# Designing a nanobody against ferrous iron transport protein A

The target is ferrous iron transport protein A from the Bacteroidota/Chlorobiota group.

Target sequence: MKRLITDNIIENTKSVADLKIGDTAKIISVGDDCIDIHCHCLRLMELGFTPGQEVTVVAKSPFKDPVAVSVRGTIIALRKNEAECIKIN

Starting nanobody, numbered sequentially along its chain: QVQLVESGGGLVQAGGSLRLSCAASGFISDRGYMAWYRQAPGKEREWVAAIKLDDGETRYADSVKGRFTISRDNAKNTVYLQMNSLKPEDTAVYYCNVMLLIGEYSVDFYWGQGTQVTVSA

Here is the predicted structure of the unmutated complex.
């Protein structure tokens, strides 16, 4: 787990993982701190997760993951760590 | 394509029991889950119980723990919800839901039409 000494900005930064079912948000960035090998920033951007794009949570698993989101009219299932890498406003 | 047919709803007195069934037709992979949701009049749909398709792990909403049991018939692609010690607040339309993971990032969702459960005082 990443921990920062000065993280006021990080504490206020939301990700797709923080959204509730039915929430829509605009993407700020993908993988700004993508040092996790499981966060494939380029692949997520190819799927449509790009700055300025709207994303809507359509379902959340009763289990750990996935989180299903709609982006550019396509439903994509994200692992929890992938959802955490997609920062929103 | 998957089609879901719920059955087993009805009218029952408080303290009674019902067993709901959800029969799935079509292709069901072992990646995903089957779940029950319910929606009372004027309320949002809420999750009730779920079972994983690969290992049978179950989870329950706090409001039904100890009273409801979700199970799956391995031979028939059928999921059951055994509902015991029913209360008037369990009155709702109960919906079956299936989520299937297809490939790495693709997901399919299916919903049944629902079955009414009414619990009288």
């Amino acid at each position: 787990m990443k921990r920062l000494i000065t993280d006021n900005i990080i504490e206020n930064t939301k990700s797709v993982a923080d959204l509730k079912i039915g929430d829509t948000a605009k993407i700020i960035s993908v993988g700004d701190d993508c040092i996790d090998i499981h966060c494939h920033c380029l692949r997520l951007m190819e799927l449509g997760f790009t700055p300025g794009q709207e994303v809507t949570v359509v379902a959340k698993s009763p289990f750990k993951d996935p989180v299903a989101v709609s982006v550019r009219g396509t439903i994509i299932a994200l692992r929890k760590n992938e959802a955490e890498c997609i920062k929103i406003n | 394509q998957v089609q879901l047919v719920e059955s087993g709803g009805g009218l029952v007195q408080a303290g009674g029991s019902l067993r709901l069934s959800c029969a799935a037709s079509g292709f069901i992979s072992d990646r995903g889950y089957m779940a029950w949701y319910r929606q009372a009049p004027g309320k949002e749909r809420e999750w009730v119980a779920a079972i994983k398709l690969d290992d049978g792990e179950t989870r329950y909403a706090d409001s039904v723990k100890g009273r409801f049991t979700i199970s799956r018939d391995n031979a028939k692609n059928t999921v059951y919800l055994q509902m015991n010690s029913l209360k008037p607040e369990d009155t709702a339309v109960y919906y079956c839901n299936v989520m299937l993971l297809i490939g790495e990032y693709s997901v399919d969702f299916y919903w049944g039409q629902g079955t009414q459960v009414t619990v009288s005082a």

All structures and binding effects described here are computed rather than measured.

## Around the target's Pro62–Phe63 loop and Ala77 strand

Problem: Do the binder substitutions Y33D, K52E and V107F leave affinity intact?

Solution: No, predicted affinity falls far below that of the starting design, our reference. Binder Tyr33 (CDR1) originally rests against the target's Ser61, Pro62 and Phe63, Lys52 (CDR2) against Phe63, and Val107 (CDR3) against Ala77. Two new acids may suit this largely nonpolar loop poorly, but the mutant cannot be placed reliably.

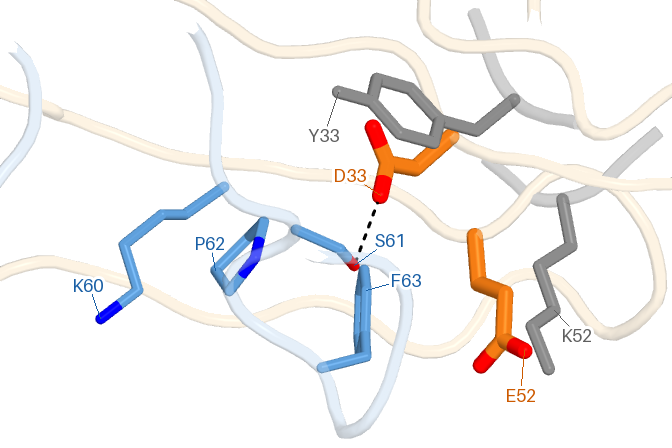
Y33D and K52E near target Pro62 and Phe63, with old side chains gray, new ones orange and target residues blue. These views use one predicted model apiece and draw its polar contacts as dashes; only those that persist from model to model count as bonds in the text.

Problem: Would Y33T with Y105W help or hurt the interaction?

Solution: It is predicted to hurt. Binder Tyr105 (CDR3) touches target Arg43, Leu47, Ile76 and Glu82, hydrogen-bonds to Glu82 and forms a backbone bond with Ala77. Tryptophan loses Leu47 and Glu82, while Thr33 reaches only target Phe63. Either loss could matter.

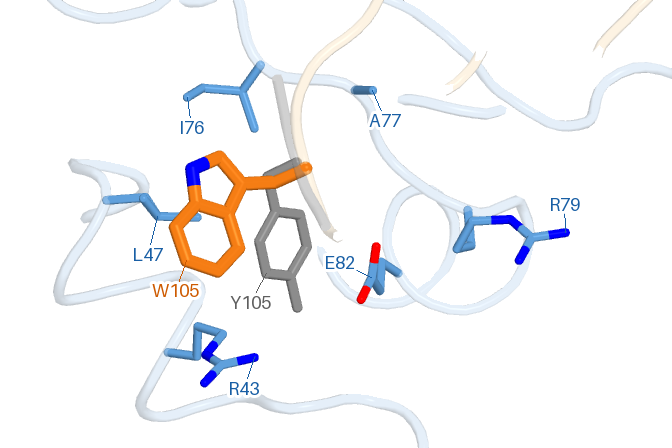
Y105W near target Arg43, Ile76 and Glu82.

Problem: Would you expect K52M with E57D to help the binder engage?

Solution: No, the pair is expected to hinder engagement. Both CDR2 positions still touch target Phe63, but binder Arg59 loses its hydrogen bond to the backbone of target Pro62, suggesting an indirect cost.

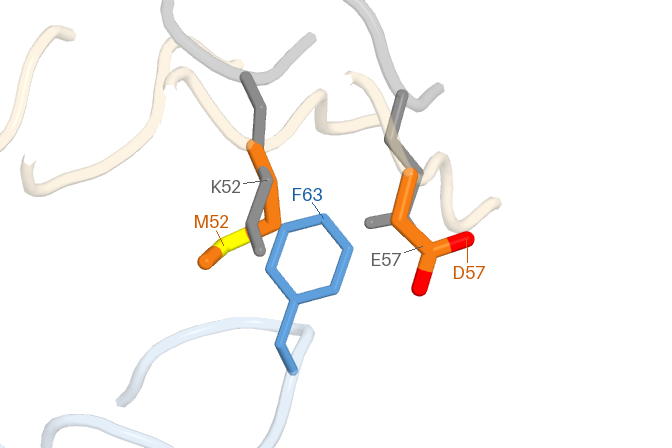
K52M and E57D beside target Phe63.

Problem: Is the Y33F, K52G and F109P mutant a gain or a loss?

Solution: It is a predicted loss. Phe33 keeps tyrosine's loop contacts, but Gly52 hardly reaches target Phe63. In CDR3, position 109 trades target Ala59 and Ala68 for Val58 and Ile75. Binder Arg59 again loses its hydrogen bond, and new contacts from binder Tyr37 and Met99 apparently fail to compensate.

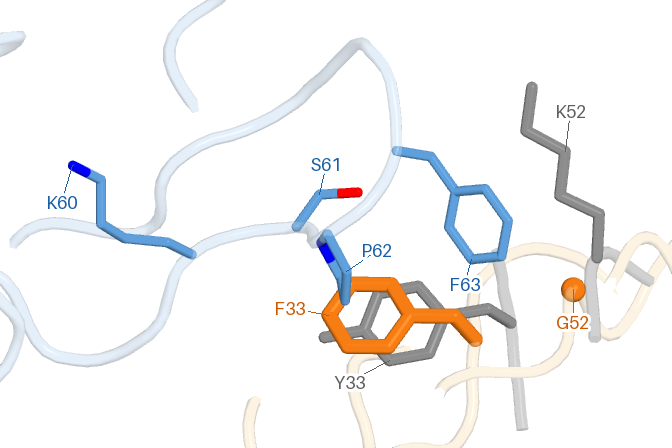
Y33F and K52G beside target Ser61, Pro62 and Phe63.

Problem: Does affinity survive E57W, E104W and V107R?

Solution: No, computed affinity drops sharply, and no dependable pose emerges. In the reference, binder Glu57 meets target Phe63, Glu104 grazes target Ala77 and Arg79, and Val107 lies against Ala77. All three replacements are larger, so crowding is plausible.

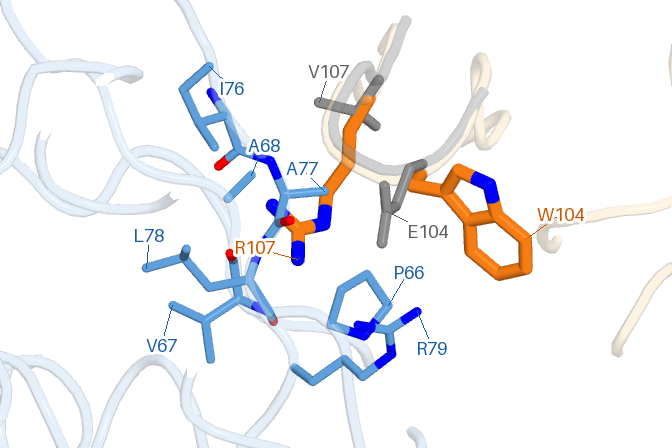
V107R and E104W overlaid on the reference pose near target Ala77 and Arg79.

## CDR2 and binder position 105

Problem: Would A50M with R59L help or hurt?

Solution: It hurts badly in the prediction, leaving the pose uncertain. Binder Ala50 sits against target Pro62 and Phe63, where methionine may not fit. Leucine also cannot supply the side-chain hydrogen bond that Arg59 gives Pro62.

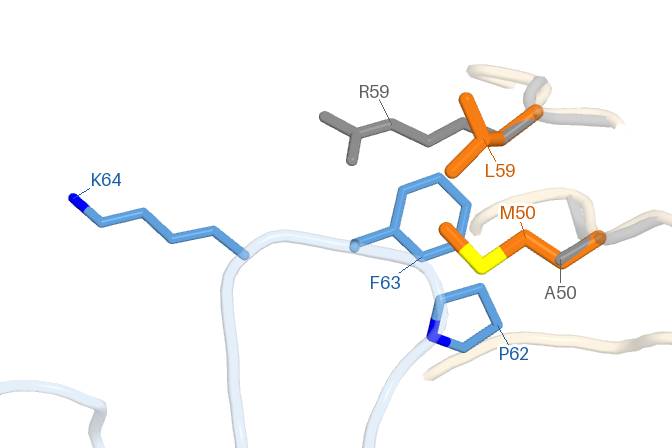
R59L and A50M overlaid on the reference pose near target Pro62 and Phe63.

Problem: Should A50F with Y105W improve engagement?

Solution: No, modelled engagement suffers greatly, with no trustworthy placement. A ring at position 50 may crowd the target loop, and tryptophan lacks the tyrosine hydroxyl suited to target Glu82.

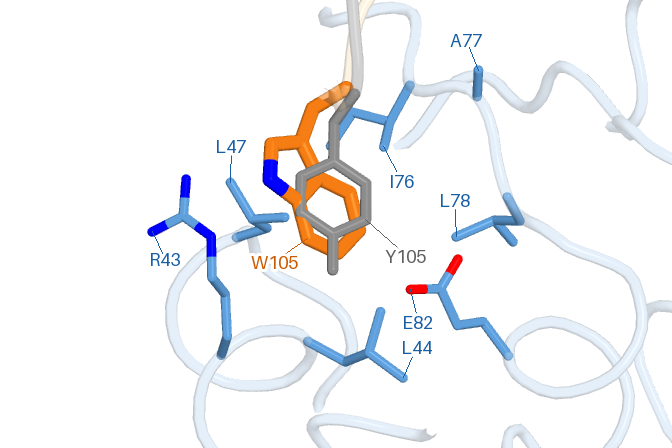
Y105W among target Arg43, Leu47 and Glu82.

Problem: In your view, is A50I with K52R a gain or a loss?

Solution: It is a large predicted loss, without a reliable complex. Both original residues touch target Phe63. Arginine preserves lysine's charge, so branched bulk at position 50 seems the likelier cause, though neither substitution is tested alone.

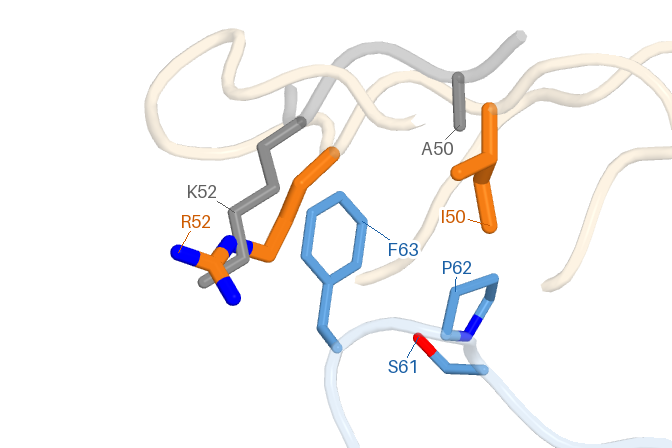
A50I and K52R near target Pro62 and Phe63.

Problem: Do Y33R, R59H and Y105D preserve affinity?

Solution: No, predicted affinity plunges, and the pose is unresolved. Charged groups replace the rings that cover target Pro62 and Phe63 on one side and Leu47 and Ile76 on the other, probably sacrificing nonpolar packing. Histidine may also be too short for Arg59's hydrogen bond.

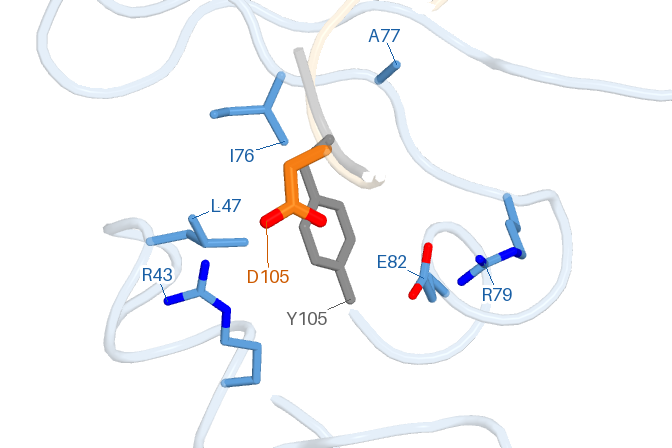
Y105D overlaid on the reference pose near target Arg43 and Glu82.

Problem: Would A50Y, K52F and Y105M help or hurt?

Solution: They are predicted to hurt severely, with no credible docking. Two added rings may overfill the space around target Phe63, while methionine cannot reproduce Tyr105's bond to target Glu82.

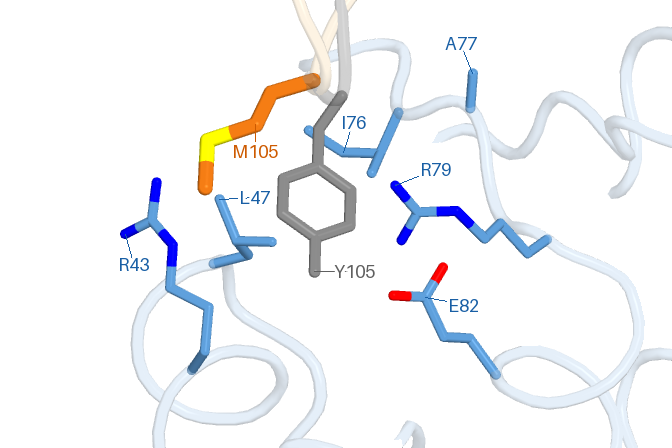
Y105M overlaid on the reference pose near target Leu47 and Glu82.

## The flanks of CDR3 and the target loop

Problem: Would you expect M99L with F109I to aid engagement?

Solution: Yes, predicted binding improves greatly, and this mutant becomes the reference. Leu99 keeps methionine's contact with target Pro66. Whereas Phe109 presses on target Ala59 and Ala68, Ile109 only brushes them, along with Val58 and Ile75. Leucine's lower flexibility might help, but the contacts do not explain the gain, and neither substitution can be credited alone.

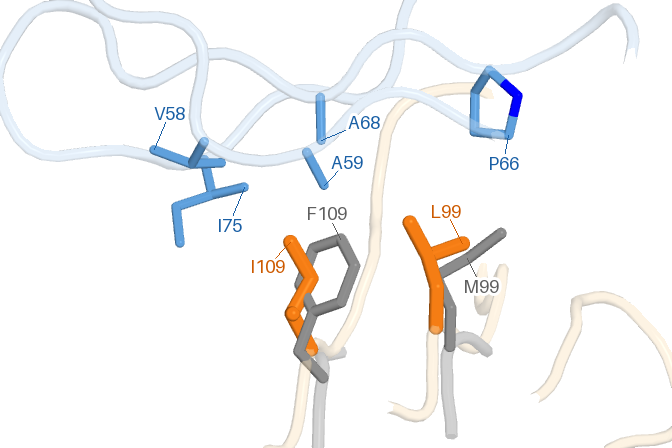
F109I and M99L near target Ala59, Pro66 and Ala68.

Problem: Do I28T, Y33G and K52R amount to a gain or a loss?

Solution: They give a large computed loss. Binder position 28 has no stable contact before or after, and Arg52 still meets target Phe63. Gly33 gives up tyrosine's hold on the target loop, the most evident explanation.

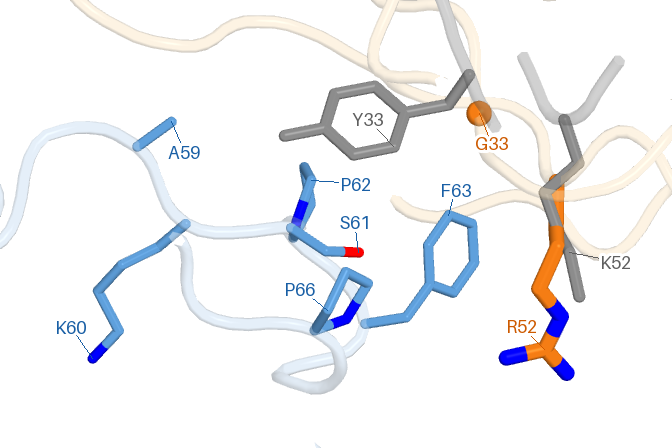
Y33G and K52R beside target Ser61, Pro62 and Phe63.

## CDR3 against the target's helices and Pro66

Problem: Does E57L with Y105V leave affinity intact?

Solution: No, modelled affinity drops steeply. Leu57 still touches target Phe63. Val105 retains target Leu47 and the Ala77 backbone bond but loses Arg43, Ile76 and Glu82, presumably for lack of reach. Binder Leu101 also loses target Pro66.

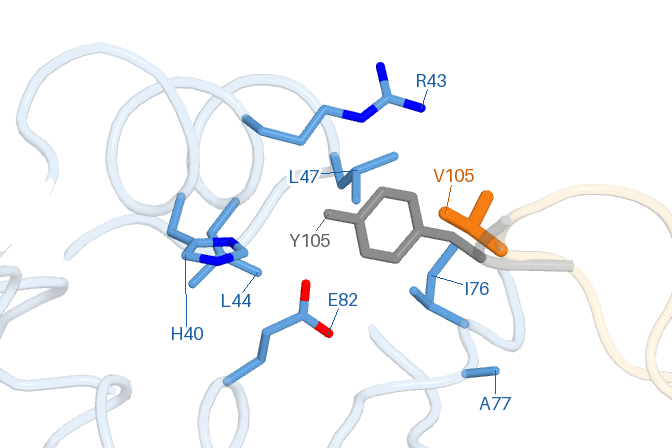
Y105V near target Leu47, Ala77 and Glu82.

Problem: Would E57Y, L99F and L101S help or hurt the interaction?

Solution: They hurt predicted binding greatly. Tyr57 keeps target Phe63, and Phe99 touches target Ala68 as well as Pro66. Small, polar Ser101, however, loses leucine's contact with Pro66, which may outweigh the added packing.

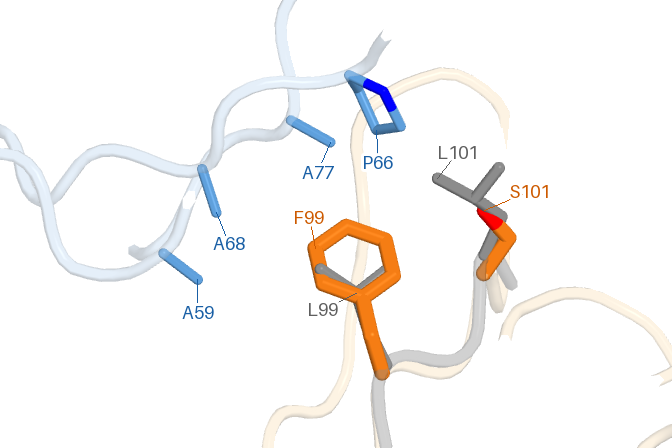
L99F and L101S near target Pro66 and Ala68.

Problem: Is Y33M with Y105P likely to help the binder engage?

Solution: No, it is expected to hinder engagement severely, and no convincing pose appears. Both tyrosine rings are gone, and proline lacks the backbone NH that position 105 may need to pair with target Ala77.

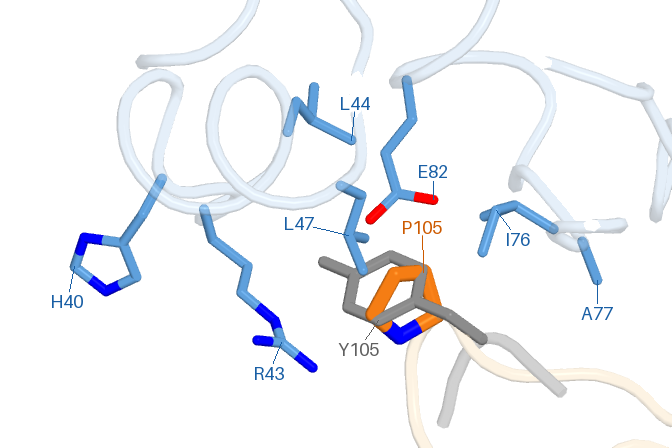
Y105P near target Ile76, Ala77 and Glu82.

Problem: Would you call Y33F, R59W and Y105E a gain or a loss?

Solution: The prediction is a heavy loss, with uncertain geometry. Phe33 conserves a ring, but tryptophan probably cannot mimic Arg59's bond to target Pro62, and Glu105 would bring like charge toward target Glu82.

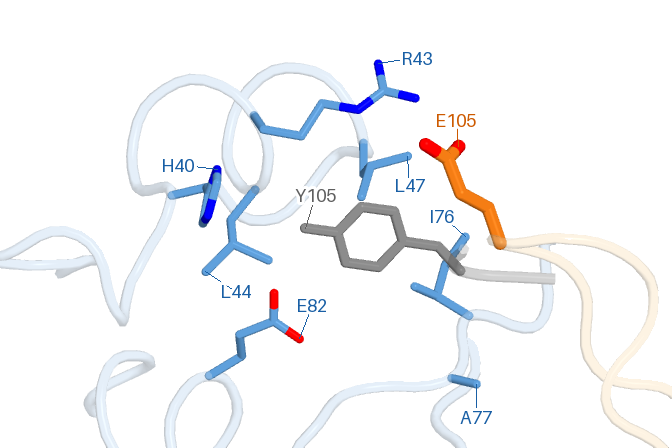
Y105E overlaid on the reference pose near target Arg43 and Glu82.

Problem: Does affinity hold up under L99F, E104D and Y105F?

Solution: No, predicted affinity falls sharply despite added contacts. Phe99 gains target Ala68, Asp104 forms a salt bridge with target Arg43, and Phe105 adds target Leu44 to tyrosine's packing. The hydrogen bond to target Glu82 disappears, though. That loss or the extra bulk at position 99 may be responsible.

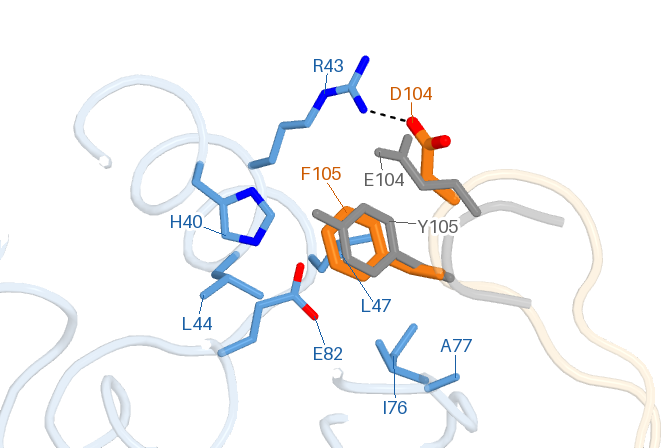
Y105F and E104D near target Arg43, Leu44 and Glu82.

## Target Phe63 and the interface's edge

Problem: Would K52R, L53I and I102P help or hurt?

Solution: They are predicted to help, and this mutant becomes the reference. Arg52 touches target Phe63 as lysine does, while binder positions 53 and 102 make no lasting contact before or after. Binder Val107 gains target Ile76. Proline might stiffen CDR3 favorably, but no single substitution's effect is isolated.

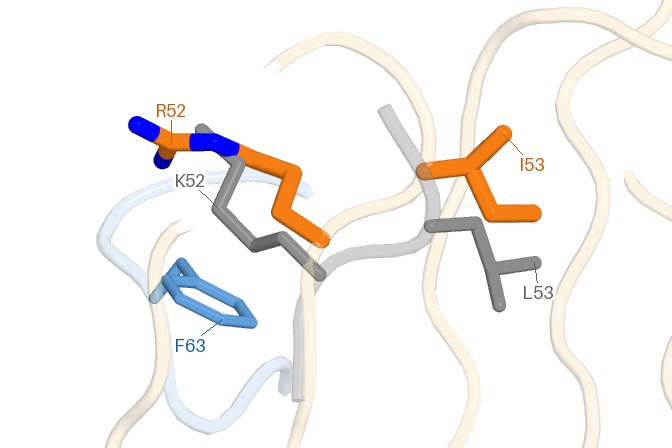
K52R and L53I with target Phe63.

## What this target wants from a binder

The best design carries K52R, L53I, M99L, I102P and F109I. Its interface is confidently modelled, and it is predicted to bind far better than the start.

Final sequence: QVQLVESGGGLVQAGGSLRLSCAASGFISDRGYMAWYRQAPGKEREWVAAIRIDDGETRYADSVKGRFTISRDNAKNTVYLQMNSLKPEDTAVYYCNVLLLPGEYSVDIYWGQGTQVTVSA

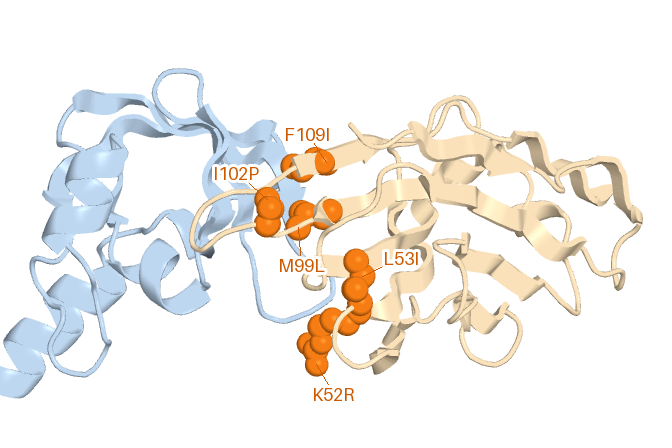
The final complex, with target pale blue, binder pale orange and side chains that differ from the start as orange spheres.

The predictions favor enclosing the target's Pro62–Phe63 loop with the binder's aromatic Tyr33 and framework Trp47, a small Ala50, a long basic residue at 52, Glu57, and Arg59 as a hydrogen-bond donor.

In CDR3, they favor tyrosine at 105, whose ring covers target Arg43, Leu47 and Ile76 while its hydroxyl reaches Glu82 and its backbone pairs with Ala77. Aliphatic side chains suit the rest: leucines at 99 and 101 against target Pro66, and valine at 107 against target Ala68, Ile75, Ile76 and Ala77. Position 109 needs no ring, at least alongside Leu99.

The predictions argue against enlarging binder Ala50, replacing Tyr105 or Arg59, removing the ring at 33, or putting phenylalanine at 99. Every mutant combines substitutions, so each of these preferences remains an inference.